The target is a bacterial protein containing an amidohydrolase-related domain. Its site consists of a helical stretch bearing leucines and polar side chains, together with neighbouring loops and strands that expose backbone groups. The binder is a helical miniprotein of 75 residues.

Target sequence: MSNLILPGLIDPHVHLRDPGQTEKEDFYTGTCAALSGGYTTILDMPNNKTPITTLEKLEEKIKIAKEKIVCDVEFYFGSMGDNLNEFEKVKHKVMGLKLYLNQTTGNFLTDKNLLEKIFTAWKSANNLTIKQFNNGAMVKPILVHAEEKRVEDVINIIRKTKIPTHFCHISLSSELQMIINAKEQGIPVTCGVTPHHLFLTENDAKLLGSFGQMKPSLSSKKDKDFLWKNLNYIDVIESDHAPHTIEEKQSTNPPYGVPGLETTLPLLLTAVSQNRLTIDDVVRLCHANPAKIFNIKIDPETKIEIDIHKSYIINHKSLFTKCGWSPFDGWKVKGKVKRVFIRDKKVFENDRILVEPGFGKVLTEA

Starting binder sequence: MPLTEEDREAARQIFAYLAERGGSPEGFELLSDLREAMSLRINDVVDAFPEELREAVRRVLANLQPGELVEAVED

Backbone model:
Amino acid sequence: MSNLILPGLIDPHVHLRDPGQTEKEDFYTGTCAALSGGYTTILDMPNNKTPITTLEKLEEKIKIAKEKIVCDVEFYFGSMGDNLNEFEKVKHKVMGLKLYLNQTTGNFLTDKNLLEKIFTAWKSANNLTIKQFNNGAMVKPILVHAEEKRVEDVINIIRKTKIPTHFCHISLSSELQMIINAKEQGIPVTCGVTPHHLFLTENDAKLLGSFGQMKPSLSSKKDKDFLWKNLNYIDVIESDHAPHTIEEKQSTNPPYGVPGLETTLPLLLTAVSQNRLTIDDVVRLCHANPAKIFNIKIDPETKIEIDIHKSYIINHKSLFTKCGWSPFDGWKVKGKVKRVFIRDKKVFENDRILVEPGFGKVLTEA
Amino acid sequence: MPLTEEDREAARQIFAYLAERGGSPEGFELLSDLREAMSLRINDVVDAFPEELREAVRRVLANLQPGELVEAVED
């Protein structure tokens, strides 16, 4: 067989900007981008223009998604500490609780003094008996945007509460070292890294300007090399697909974020061709581990076909994402997604979407 | 193979020129065109650079891949 067959990939960290910021991306364009990158399930962050902190806003978001998506989409819930009574209402509709512990462009910052209270309330809403836990039942994780010292603060809370916690987009060697130490102590932590932190440095940011500006920022070569050296301690690759319009990135106060859904897999497969990691590593980081961490069952007939011998240039004119740019524009990559199947239905072939908006499912609503 | 010192010097010159233009639409387009030309081993982008840099651009296009441009300044 000339094509590589993989299970459908899972991206646990995307910002689809719908509802509320559809000029940047929407559920249709973002899920088209996912399919073109070999992703069949993506998990959407709760930092919409109006944050997803109530059942009402979550249900509104899900209703919109069900009409537009062409791959499967799941959701996270958010909190600033003032919505603890919502946790029981939403626990079966979301894959986890996302907290922002460092300032971003919005007002969705969680007060660190409420952190233990939020963790305890989430644990209570998702409570397992010791017997249920020992039989393999899973508490839905808390996910954190935590940089530098905030990583340590969260680890101390996990040590007390024992809630599985995912550290998003680790970028610094010091952060990863703290997480490695926590894992060695038996603390229930997982972490993800982005392709842009694996392939770009702060020197690339000098060339890219605002188009290389994200949170967390691009780091030193030493930090990047440490992430690669310790790839076995990293649980997932996550894109942190965070599109903004070209006009916004060229403005006097450009927002943080870059797209990544379409480029994750070809960058990783190029690294495979360079013997920097294996196909088994790609399956572990982009399918098996995210499925386990976020309790996702993937249909065995959901799969992707890749021409692993095809080289191509990443070109902004050929992207599916609405924002129309990539920090990887001009890069030569190897490994082109040829076909995507979801539940035995061919949904993508040769750069064409083959299904109507609404084909995808929100699996918690099945 | 490691980059020669001539390759590194050419890369530093091109890096400095592009970094001064980082964030502008013209700078981003030039970076993208250079990366594509490096990937394809073609000379289409040479004339988009100032005349005093064109020999350095030709060296970069002949000898470096896009990722090596940045690696050359990270020693």
């Amino acid at each position: 067989m000339s094509n590589l067959i993989l299970p459908g990939l899972i991206d646990p960290h995307v910002h689809l900007r719908d509802p509320g910021q559809t000029e940047k991306e929407d559920f249709y364009t973002g899920t088209c981008a996912a399919l073109s990158g070999g992703y069949t399930t993506i998990l959407d962050m709760p930092n919409n223009k109006t944050p997803i902190t109530t059942l009402e806003k979550l249900e509104e978001k899900i209703k919109i998604a069900k009409e537009k998506i062409v791959c499967d989409v799941e959701f996270y819930f958010g909190s600033m500490g003032d919505n603890l009574n919502e946790f029981e209402k939403v626990k079966h509709k979301v894959m986890g609780l996302k907290l922002y512990l460092n300032q971003t462009t919005g007002n969705f910052l969680t007060d660190k003094n409420l952190l233990e209270k939020i963790f305890t309330a989430w644990k209570s809403a998702n409570n397992l008996t010791i017997k249920q836990f020992n039989n393999g039942a899973m508490v839905k994780p808390i996910l954190v945007h935590a940089e530098e010292k905030r990583v340590e603060d969260v680890i101390n809370i996990i040590r007390k509460t024992k809630i599985p916690t995912h550290f998003c987009h680790i970028s610094l060697s010091s952060e990863l070292q703290m997480i490695i130490n926590a894992k060695e102590q038996g603390i229930p932590v997982t972490c993800g890294v982005t392709p842009h932190h694996l392939f770009l440095t702060e020197n690339d940011a000098k060339l890219l300007g605002s188009f290389g500006q994200m949170k967390p920022s691009l780091s030193s070569k030493k930090d990047k090399d440490f992430l690669w050296k310790n790839l076995n301690y990293i649980d997932v690759i996550e894109s942190d697909h965070a599109p903004h319009t070209i006009e916004e990135k060229q403005s006097t106060n450009p927002p943080y974020g870059v797209p990544g859904l379409e480029t994750t897999l070809p960058l990783l497969l190029t690294a495979v061709s360079q013997n920097r990691l294996t196909i088994d590593d790609v399956v572990r980081l982009c399918h098996a581990n995210p499925a386990k961490i976020f309790n996702i069952k993937i249909d065995p007939e959901t799969k992707i076909e890749i021409d692993i011998h095809k080289s191509y240039i990443i070109n902004h004119k050929s992207l599916f994402t609405k924002c129309g740019w990539s920090p990887f524009d001009g890069w030569k990559v190897k490994g082109k997604v040829k076909r995507v199947f979801i539940r035995d239905k061919k949904v993508f072939e040769n750069d064409r979407i083959l299904v109507e908006p609404g084909f995808g499912k929100v699996l918690t609503e099945a | 193979m490691p980059l020669t010192e001539e390759d590194r010097e050419a890369a530093r010159q091109i890096f400095a020129y592009l970094a001064e233009r980082g964030g502008s639409p013209e700078g981003f387009e030039l970076l993208s065109d250079l990366r594509e030309a490096m990937s394809l081993r073609i000379n289409d982008v040479v004339d988009a650079f100032p005349e005093e840099l064109r020999e350095a651009v030709r060296r970069v296009l002949a000898n470096l891949q896009p990722g090596e441009l940045v690696e050359a300044v990270e020693d």

All structures and binding outcomes described here come from computation, not from experiment. Each variant is built on, and compared with, the best design so far, called the reference. Replacements are always in the binder.

## Variant 1: position 60

Valine 60 to isoleucine alters a third-helix residue with no steady target contact. Predicted binding is essentially unchanged, and the starting design remains the reference. Ile60 also stays off the interface, while the binder's Pro66 gains a contact with target Trp331 to no evident benefit.

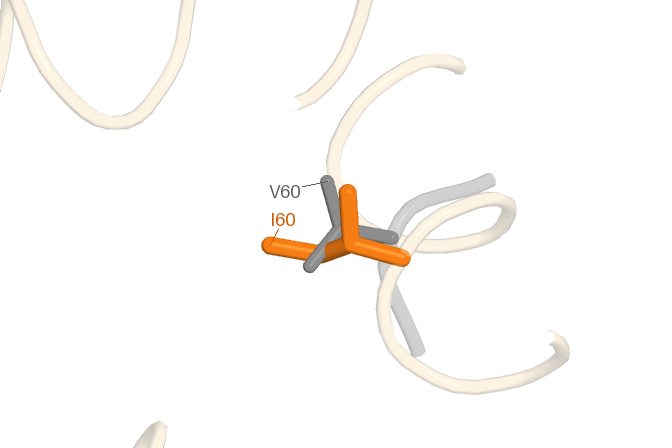
Valine 60 to isoleucine, with no target residue near enough to draw; close-ups show old side chains in gray, new ones in orange and target residues in blue. Only one of the repeated predictions is pictured each time, with dashes for its possible hydrogen bonds; the text follows the consensus of the predictions, so the two can differ.

## Variant 2: position 29

Glutamate 29 to lysine reverses a second-helix charge that has no consistent partner on the target. The modelled interaction gets stronger, and this variant becomes the reference. Lys29 finds no partner either, although the binder's Ser39 now packs against target Ile313. The contacts do not explain the gain directly; longer-range electrostatics may contribute.

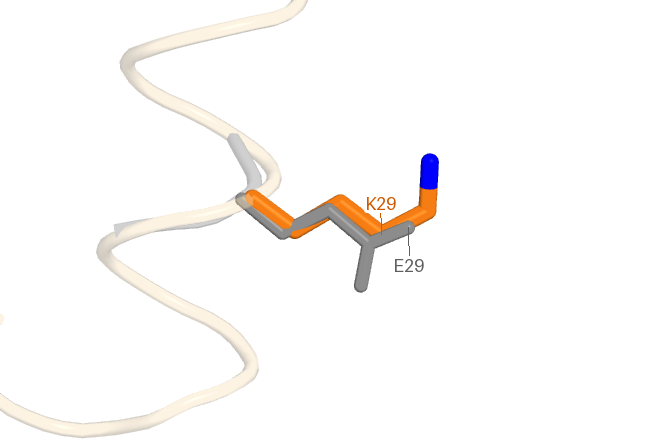
Glutamate 29 to lysine, with no target residue in drawing range.

## Variant 3: positions 31 and 35

Leucine 31 to isoleucine accompanies arginine 35 to glycine in the second helix. Leu31 rests on target Leu207 and Leu208, while Arg35 hydrogen-bonds to the target's Pro327 backbone and lies against Gly330 and Trp331.

Predicted binding is much weaker, so the reference stands. Ile31 retains only Leu207, and Gly35 merely grazes Gly330. Losing arginine's reach and placing flexible glycine in a helix are plausible causes, but the leucine replacement may share the responsibility.

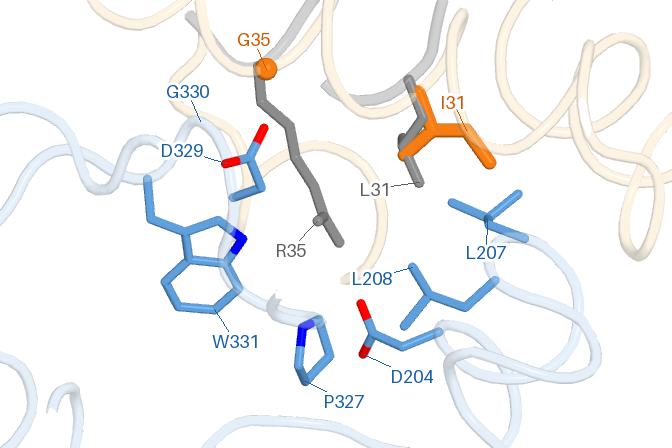
Arginine 35 to glycine and leucine 31 to isoleucine, with target Leu207, Leu208, Pro327, Gly330 and Trp331.

## Variant 4: positions 31 and 70

Leucine 31 to aspartate is paired with valine 70 to methionine. Leu31 covers the target's two leucines, and Val70, in the fourth helix, sits against target Asn203 and Asp204.

The modelled interaction gets far weaker, and neither replacement is kept. The binder cannot be placed reliably, so its new contacts are unknown. Burying a carboxylate against leucines is probably costly, and the longer methionine may also fit poorly.

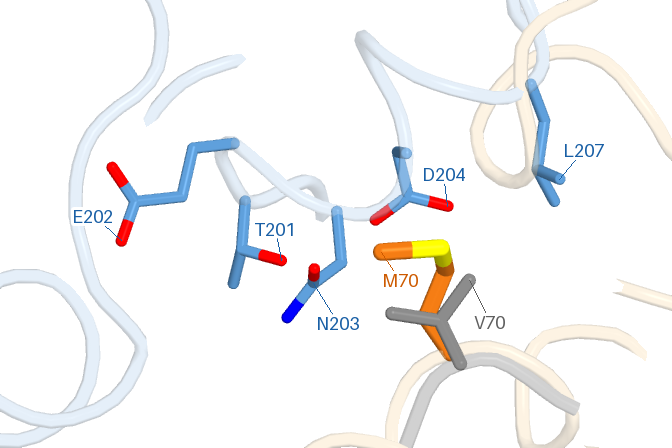
Valine 70 to methionine, overlaid on the earlier design's pose, near target Asn203, Asp204 and Leu207.

## Variant 5: positions 18 and 25

This variant combines leucine 18 to asparagine with proline 25 to tyrosine. Leu18, in the first helix, only brushes target Leu207; Pro25, in the second, contacts target Gln250.

Binding is predicted to be much weaker, and the variant is dropped. With no trustworthy pose, contacts offer no explanation. Losing a hydrophobic side chain or a rigid proline might disturb the binder's own fold.

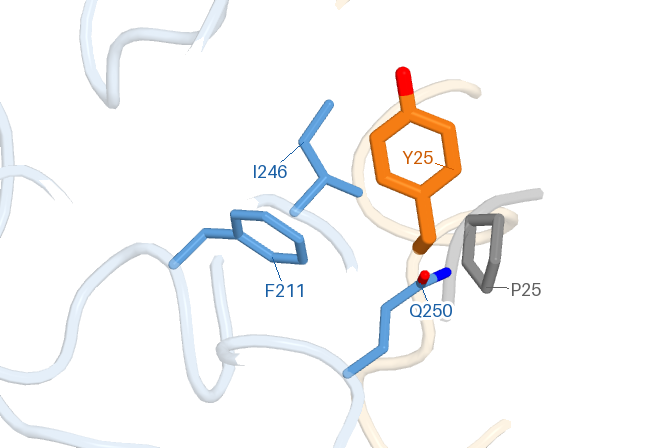
Proline 25 to tyrosine, with target Phe211, Ile246 and Gln250.

## Variant 6: positions 70 and 74

Valine 70 to leucine comes with glutamate 74 to histidine. Val70 touches target Asn203 and Asp204. Glu74, in the terminal loop, hydrogen-bonds to target Thr201 and Asn203 and packs against both and Lys221.

The reference is retained, as the modelled interaction gets much weaker. Leu70 keeps only Asp204 and His74 only Lys221. The binder's Ser39 also loses its Ile313 contact and its bond to the Gly330 backbone. Histidine probably cannot reproduce the carboxylate's hydrogen bonds, though its effect is not separable from leucine's.

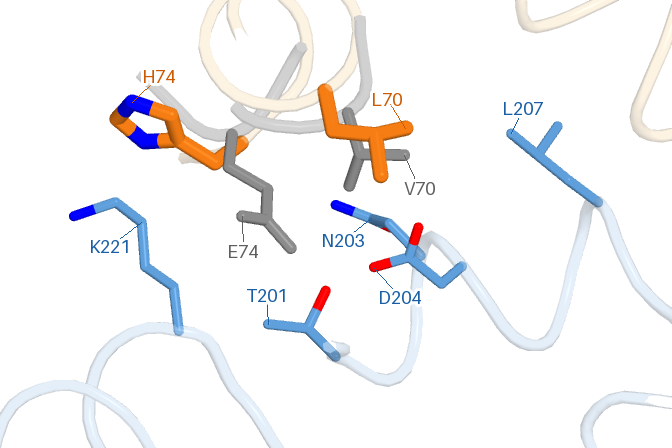
Glutamate 74 to histidine and valine 70 to leucine, with target Thr201, Asn203, Asp204 and Lys221.

## Variant 7: positions 39 and 70

Serine 39 to histidine joins valine 70 to lysine. Ser39, in the second helix, hydrogen-bonds to the target backbone at Gly330 and Lys332 and touches Ile313 and Lys332. Val70 meets target Asn203 and Asp204.

Predicted binding is far weaker, and both replacements are discarded. His39 holds only Lys332. Lys70 forms a salt bridge with Asp204 and a bond to the target's Phe199 backbone, but leaves Asn203 and approaches the like charge of target Lys224. The binder's Glu74 stops packing on Thr201. The new bonds apparently cannot offset a poorer fit at one or both positions.

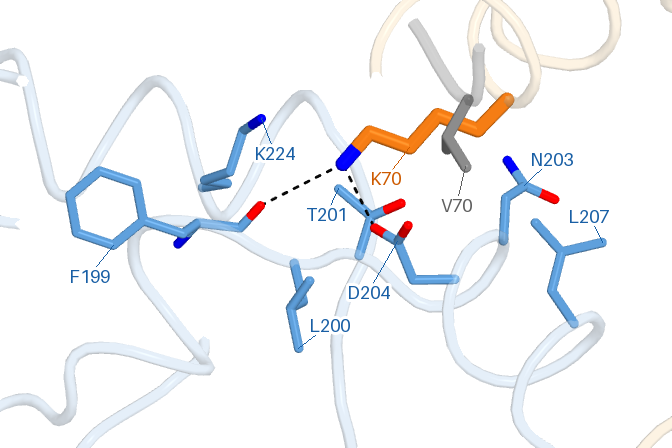
Valine 70 to lysine, with target Phe199, Asn203, Asp204 and Lys224.

## Variant 8: position 28

Phenylalanine 28 to tyrosine adds a hydroxyl to a second-helix ring lying against target Leu208 and Phe211. The modelled interaction is about as strong as before, and Phe28 stays. Tyr28 keeps Phe211 and bonds to the target's Ser326 backbone but gives up Leu208, so gain and loss may cancel.

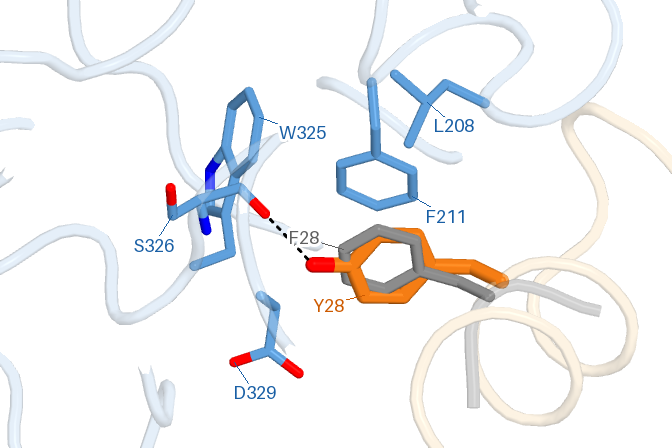
Phenylalanine 28 to tyrosine, with target Leu208, Phe211 and Ser326.

## Variant 9: positions 22 and 25

Glycine 22 to phenylalanine is made alongside proline 25 to glutamate. Gly22, in the loop between the first two helices, skims target Lys206, Leu207 and Gly209, while Pro25 meets target Gln250.

Much weaker predicted binding leaves the reference in place. No dependable pose emerges. The ring may crowd a tight turn, although loss of the proline, shared with variant 5, could also be responsible.

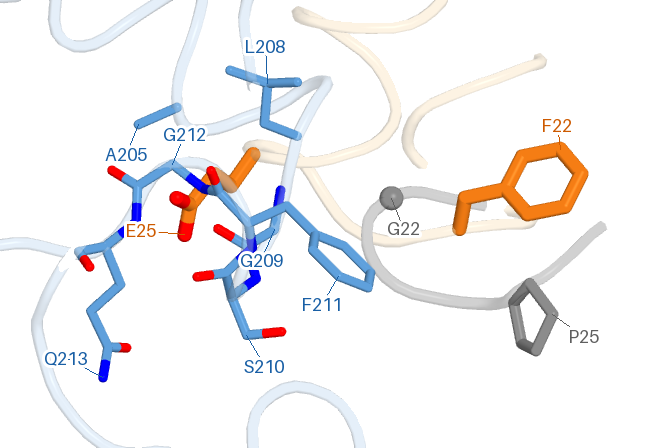
Glycine 22 to phenylalanine and proline 25 to glutamate, superimposed on the earlier design's pose, with target residues including Leu208, Gly209 and Phe211.

## Variant 10: position 23

Glycine 23 to tryptophan enlarges a loop residue that lightly touches the target from Leu207 to Phe211. The modelled interaction gets weaker, so glycine is retained. Trp23 packs against target Gly209 and Gln213, but the binder's Ser32 no longer packs against target Asp329. The bulky ring may shift the adjoining helix or strain the loop.

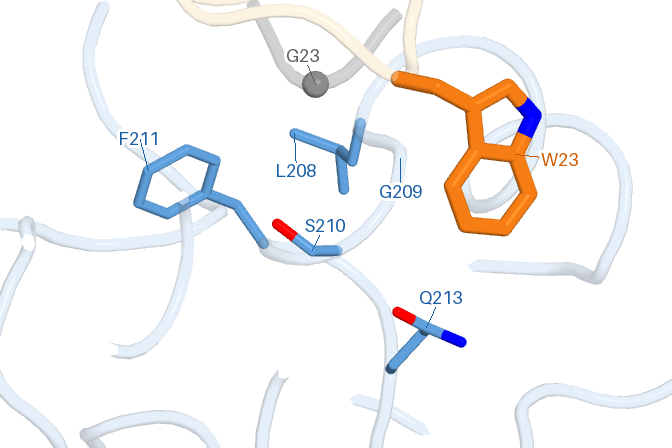
Glycine 23 to tryptophan, with target Gly209, Phe211 and Gln213.

## Variant 11: positions 18 and 19

Leucine 18 to alanine and alanine 19 to glycine shorten neighbouring first-helix residues. Leu18 grazes target Leu207, and Ala19 rests against target Lys206.

For this pair, predicted binding is much weaker, and neither is adopted. Ala18 still grazes Leu207, while Gly19 makes only faint contact with Lys206 and Leu207. So small a change in contacts suggests that helix stability or internal packing suffers too.

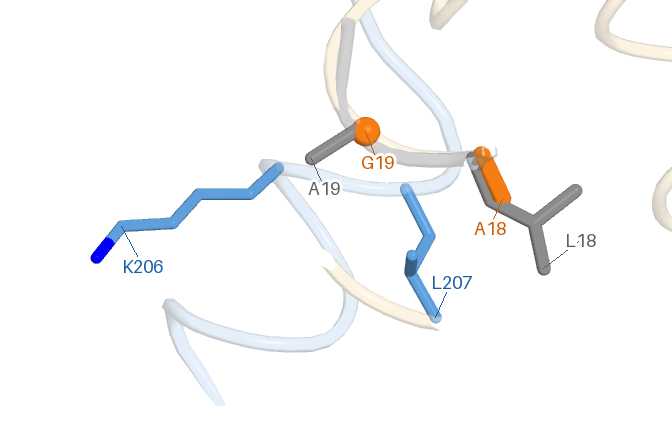
Alanine 19 to glycine and leucine 18 to alanine, with target Lys206 and Leu207.

## Variant 12: position 15

Phenylalanine 15 to leucine removes a first-helix ring spanning target Asn203, Lys206 and Leu207. Predicted binding is weaker, and the reference keeps Phe15. Leu15 reaches only Leu207, which suggests that the ring's breadth matters as well as its hydrophobicity.

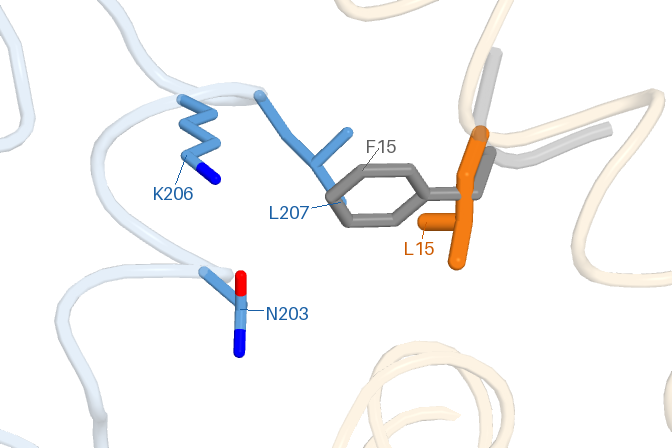
Phenylalanine 15 to leucine, with target Asn203, Lys206 and Leu207.

## Variant 13: position 36

Glutamate 36 to arginine reverses the charge of a second-helix residue packed against target Ile313. The modelled interaction gets stronger, making this variant, which retains Lys29, the reference. Arg36 has only marginal contact with target Ile313 and Gly330, so packing does not account for the gain. Removing negative charge from the helix that faces target Asp329 may help, as it may at position 29.

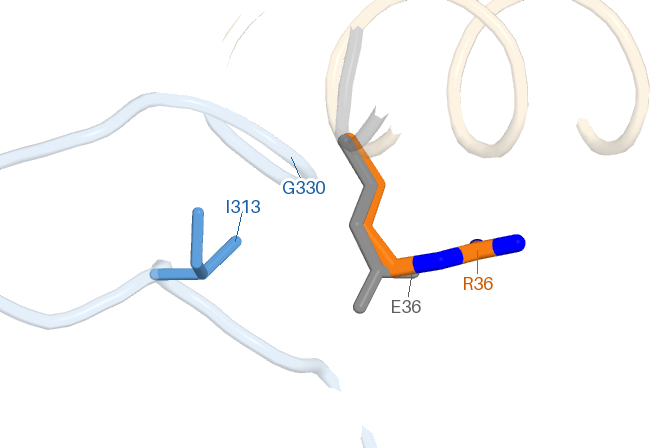
Glutamate 36 to arginine, with target Ile313 and Gly330.

## Variant 14: positions 70 and 74

Valine 70 to glutamine is combined with glutamate 74 to leucine. Val70 lies against target Asn203 and Asp204, while Glu74 bonds to target Thr201 and Asn203 and touches Lys221.

Predicted binding is far weaker, and the pair is set aside. Gln70 gains a hydrogen bond to Asp204, but Leu74 touches only Lys221. As in variant 6, neither position holds Asn203 and the glutamate's bonds are gone, a likely common cause.

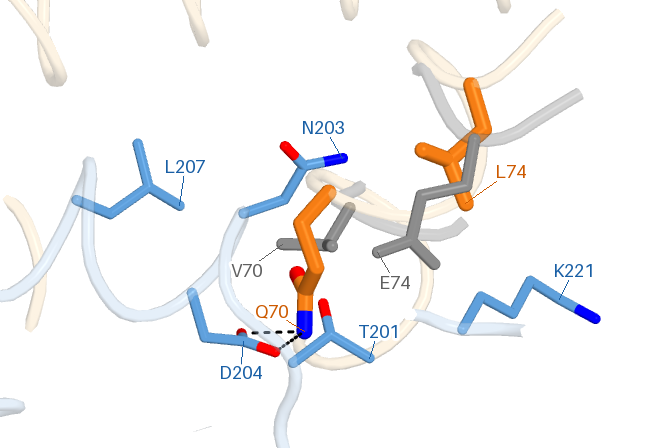
Valine 70 to glutamine and glutamate 74 to leucine, with target Thr201, Asn203, Asp204 and Lys221.

## Variant 15: positions 3 and 32

Leucine 3 to tyrosine accompanies serine 32 to threonine. Leu3, in the opening loop, has no steady target contact; Ser32, in the second helix, hydrogen-bonds to target Asp329.

Predicted binding is stronger, and both replacements enter the reference. Tyr3 remains off the interface, while Thr32 packs against Asp329 without the hydrogen bond. Its extra methyl group may improve the fit, but an indirect contribution from Tyr3 cannot be excluded.

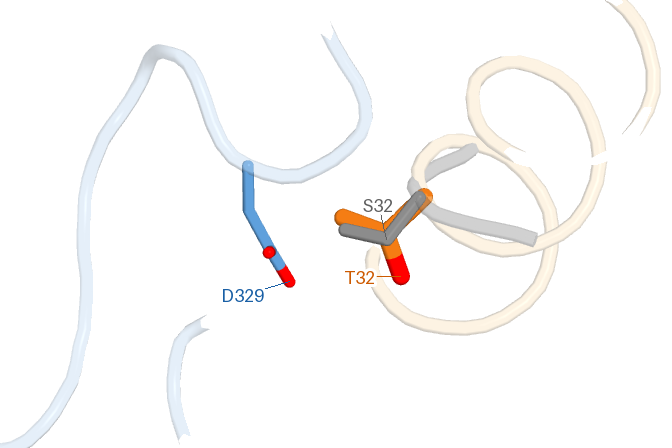
Serine 32 to threonine, with target Asp329.

## Variant 16: position 60

Valine 60 to isoleucine is now made in the updated reference, where Val60 still lacks a steady target contact. The modelled interaction hardly changes, and valine stays. Ile60 again has no lasting contact, consistent with a position outside the interface.

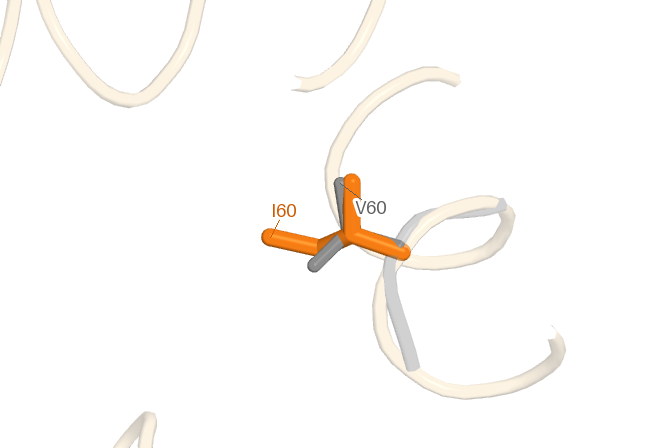
Valine 60 to isoleucine, with no target residue close enough to show.

## The resulting design and the target's preferences

The best design is variant 15, carrying Tyr3, Lys29, Thr32 and Arg36. Its interface is modelled with confidence, and its predicted binding is much stronger than that of the starting design.

Final binder sequence: MPYTEEDREAARQIFAYLAERGGSPEGFKLLTDLRRAMSLRINDVVDAFPEELREAVRRVLANLQPGELVEAVED

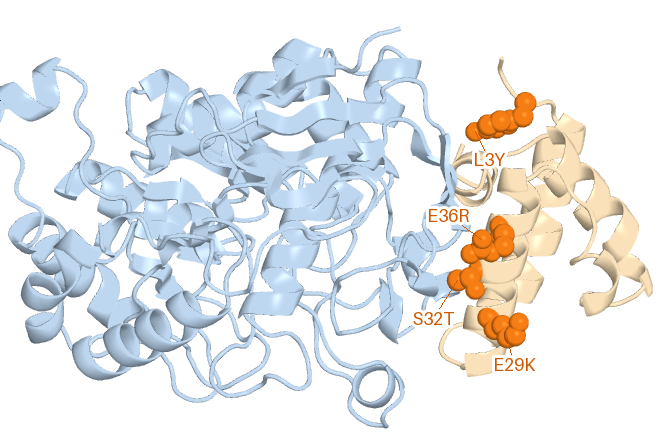
The final complex, with the target pale blue, the binder pale orange and side chains that differ from the start as orange spheres.

The predictions favor hydrophobic cover for the target's Leu207, Leu208 and Phe211: a broad ring at binder position 15, phenylalanine or tyrosine at 28, and leucine at 31. Along the target backbone from Pro327 to Lys332, they favor hydrogen-bonding side chains, a long Arg35 and a small Ser39. The binder's Thr32, Leu40 and Pro66 add packing against target Asp329, Ile313 and Trp331, respectively. Around target Thr201, Asn203 and Asp204, the preferred combination is compact Val70 with the carboxylate of Glu74. Positions 29 and 36 do better with basic residues than with glutamate, despite little direct contact.

The predictions disfavor bulk at binder position 23 and a smaller side chain at 15. On the less specific evidence of paired replacements, they also argue against charge at 31, bulk at 22 or 39, longer side chains at 70, and loss of Leu18, Ala19, Pro25, Arg35 or Glu74. Trading established packing for a new hydrogen bond or salt bridge brings no predicted benefit in these variants.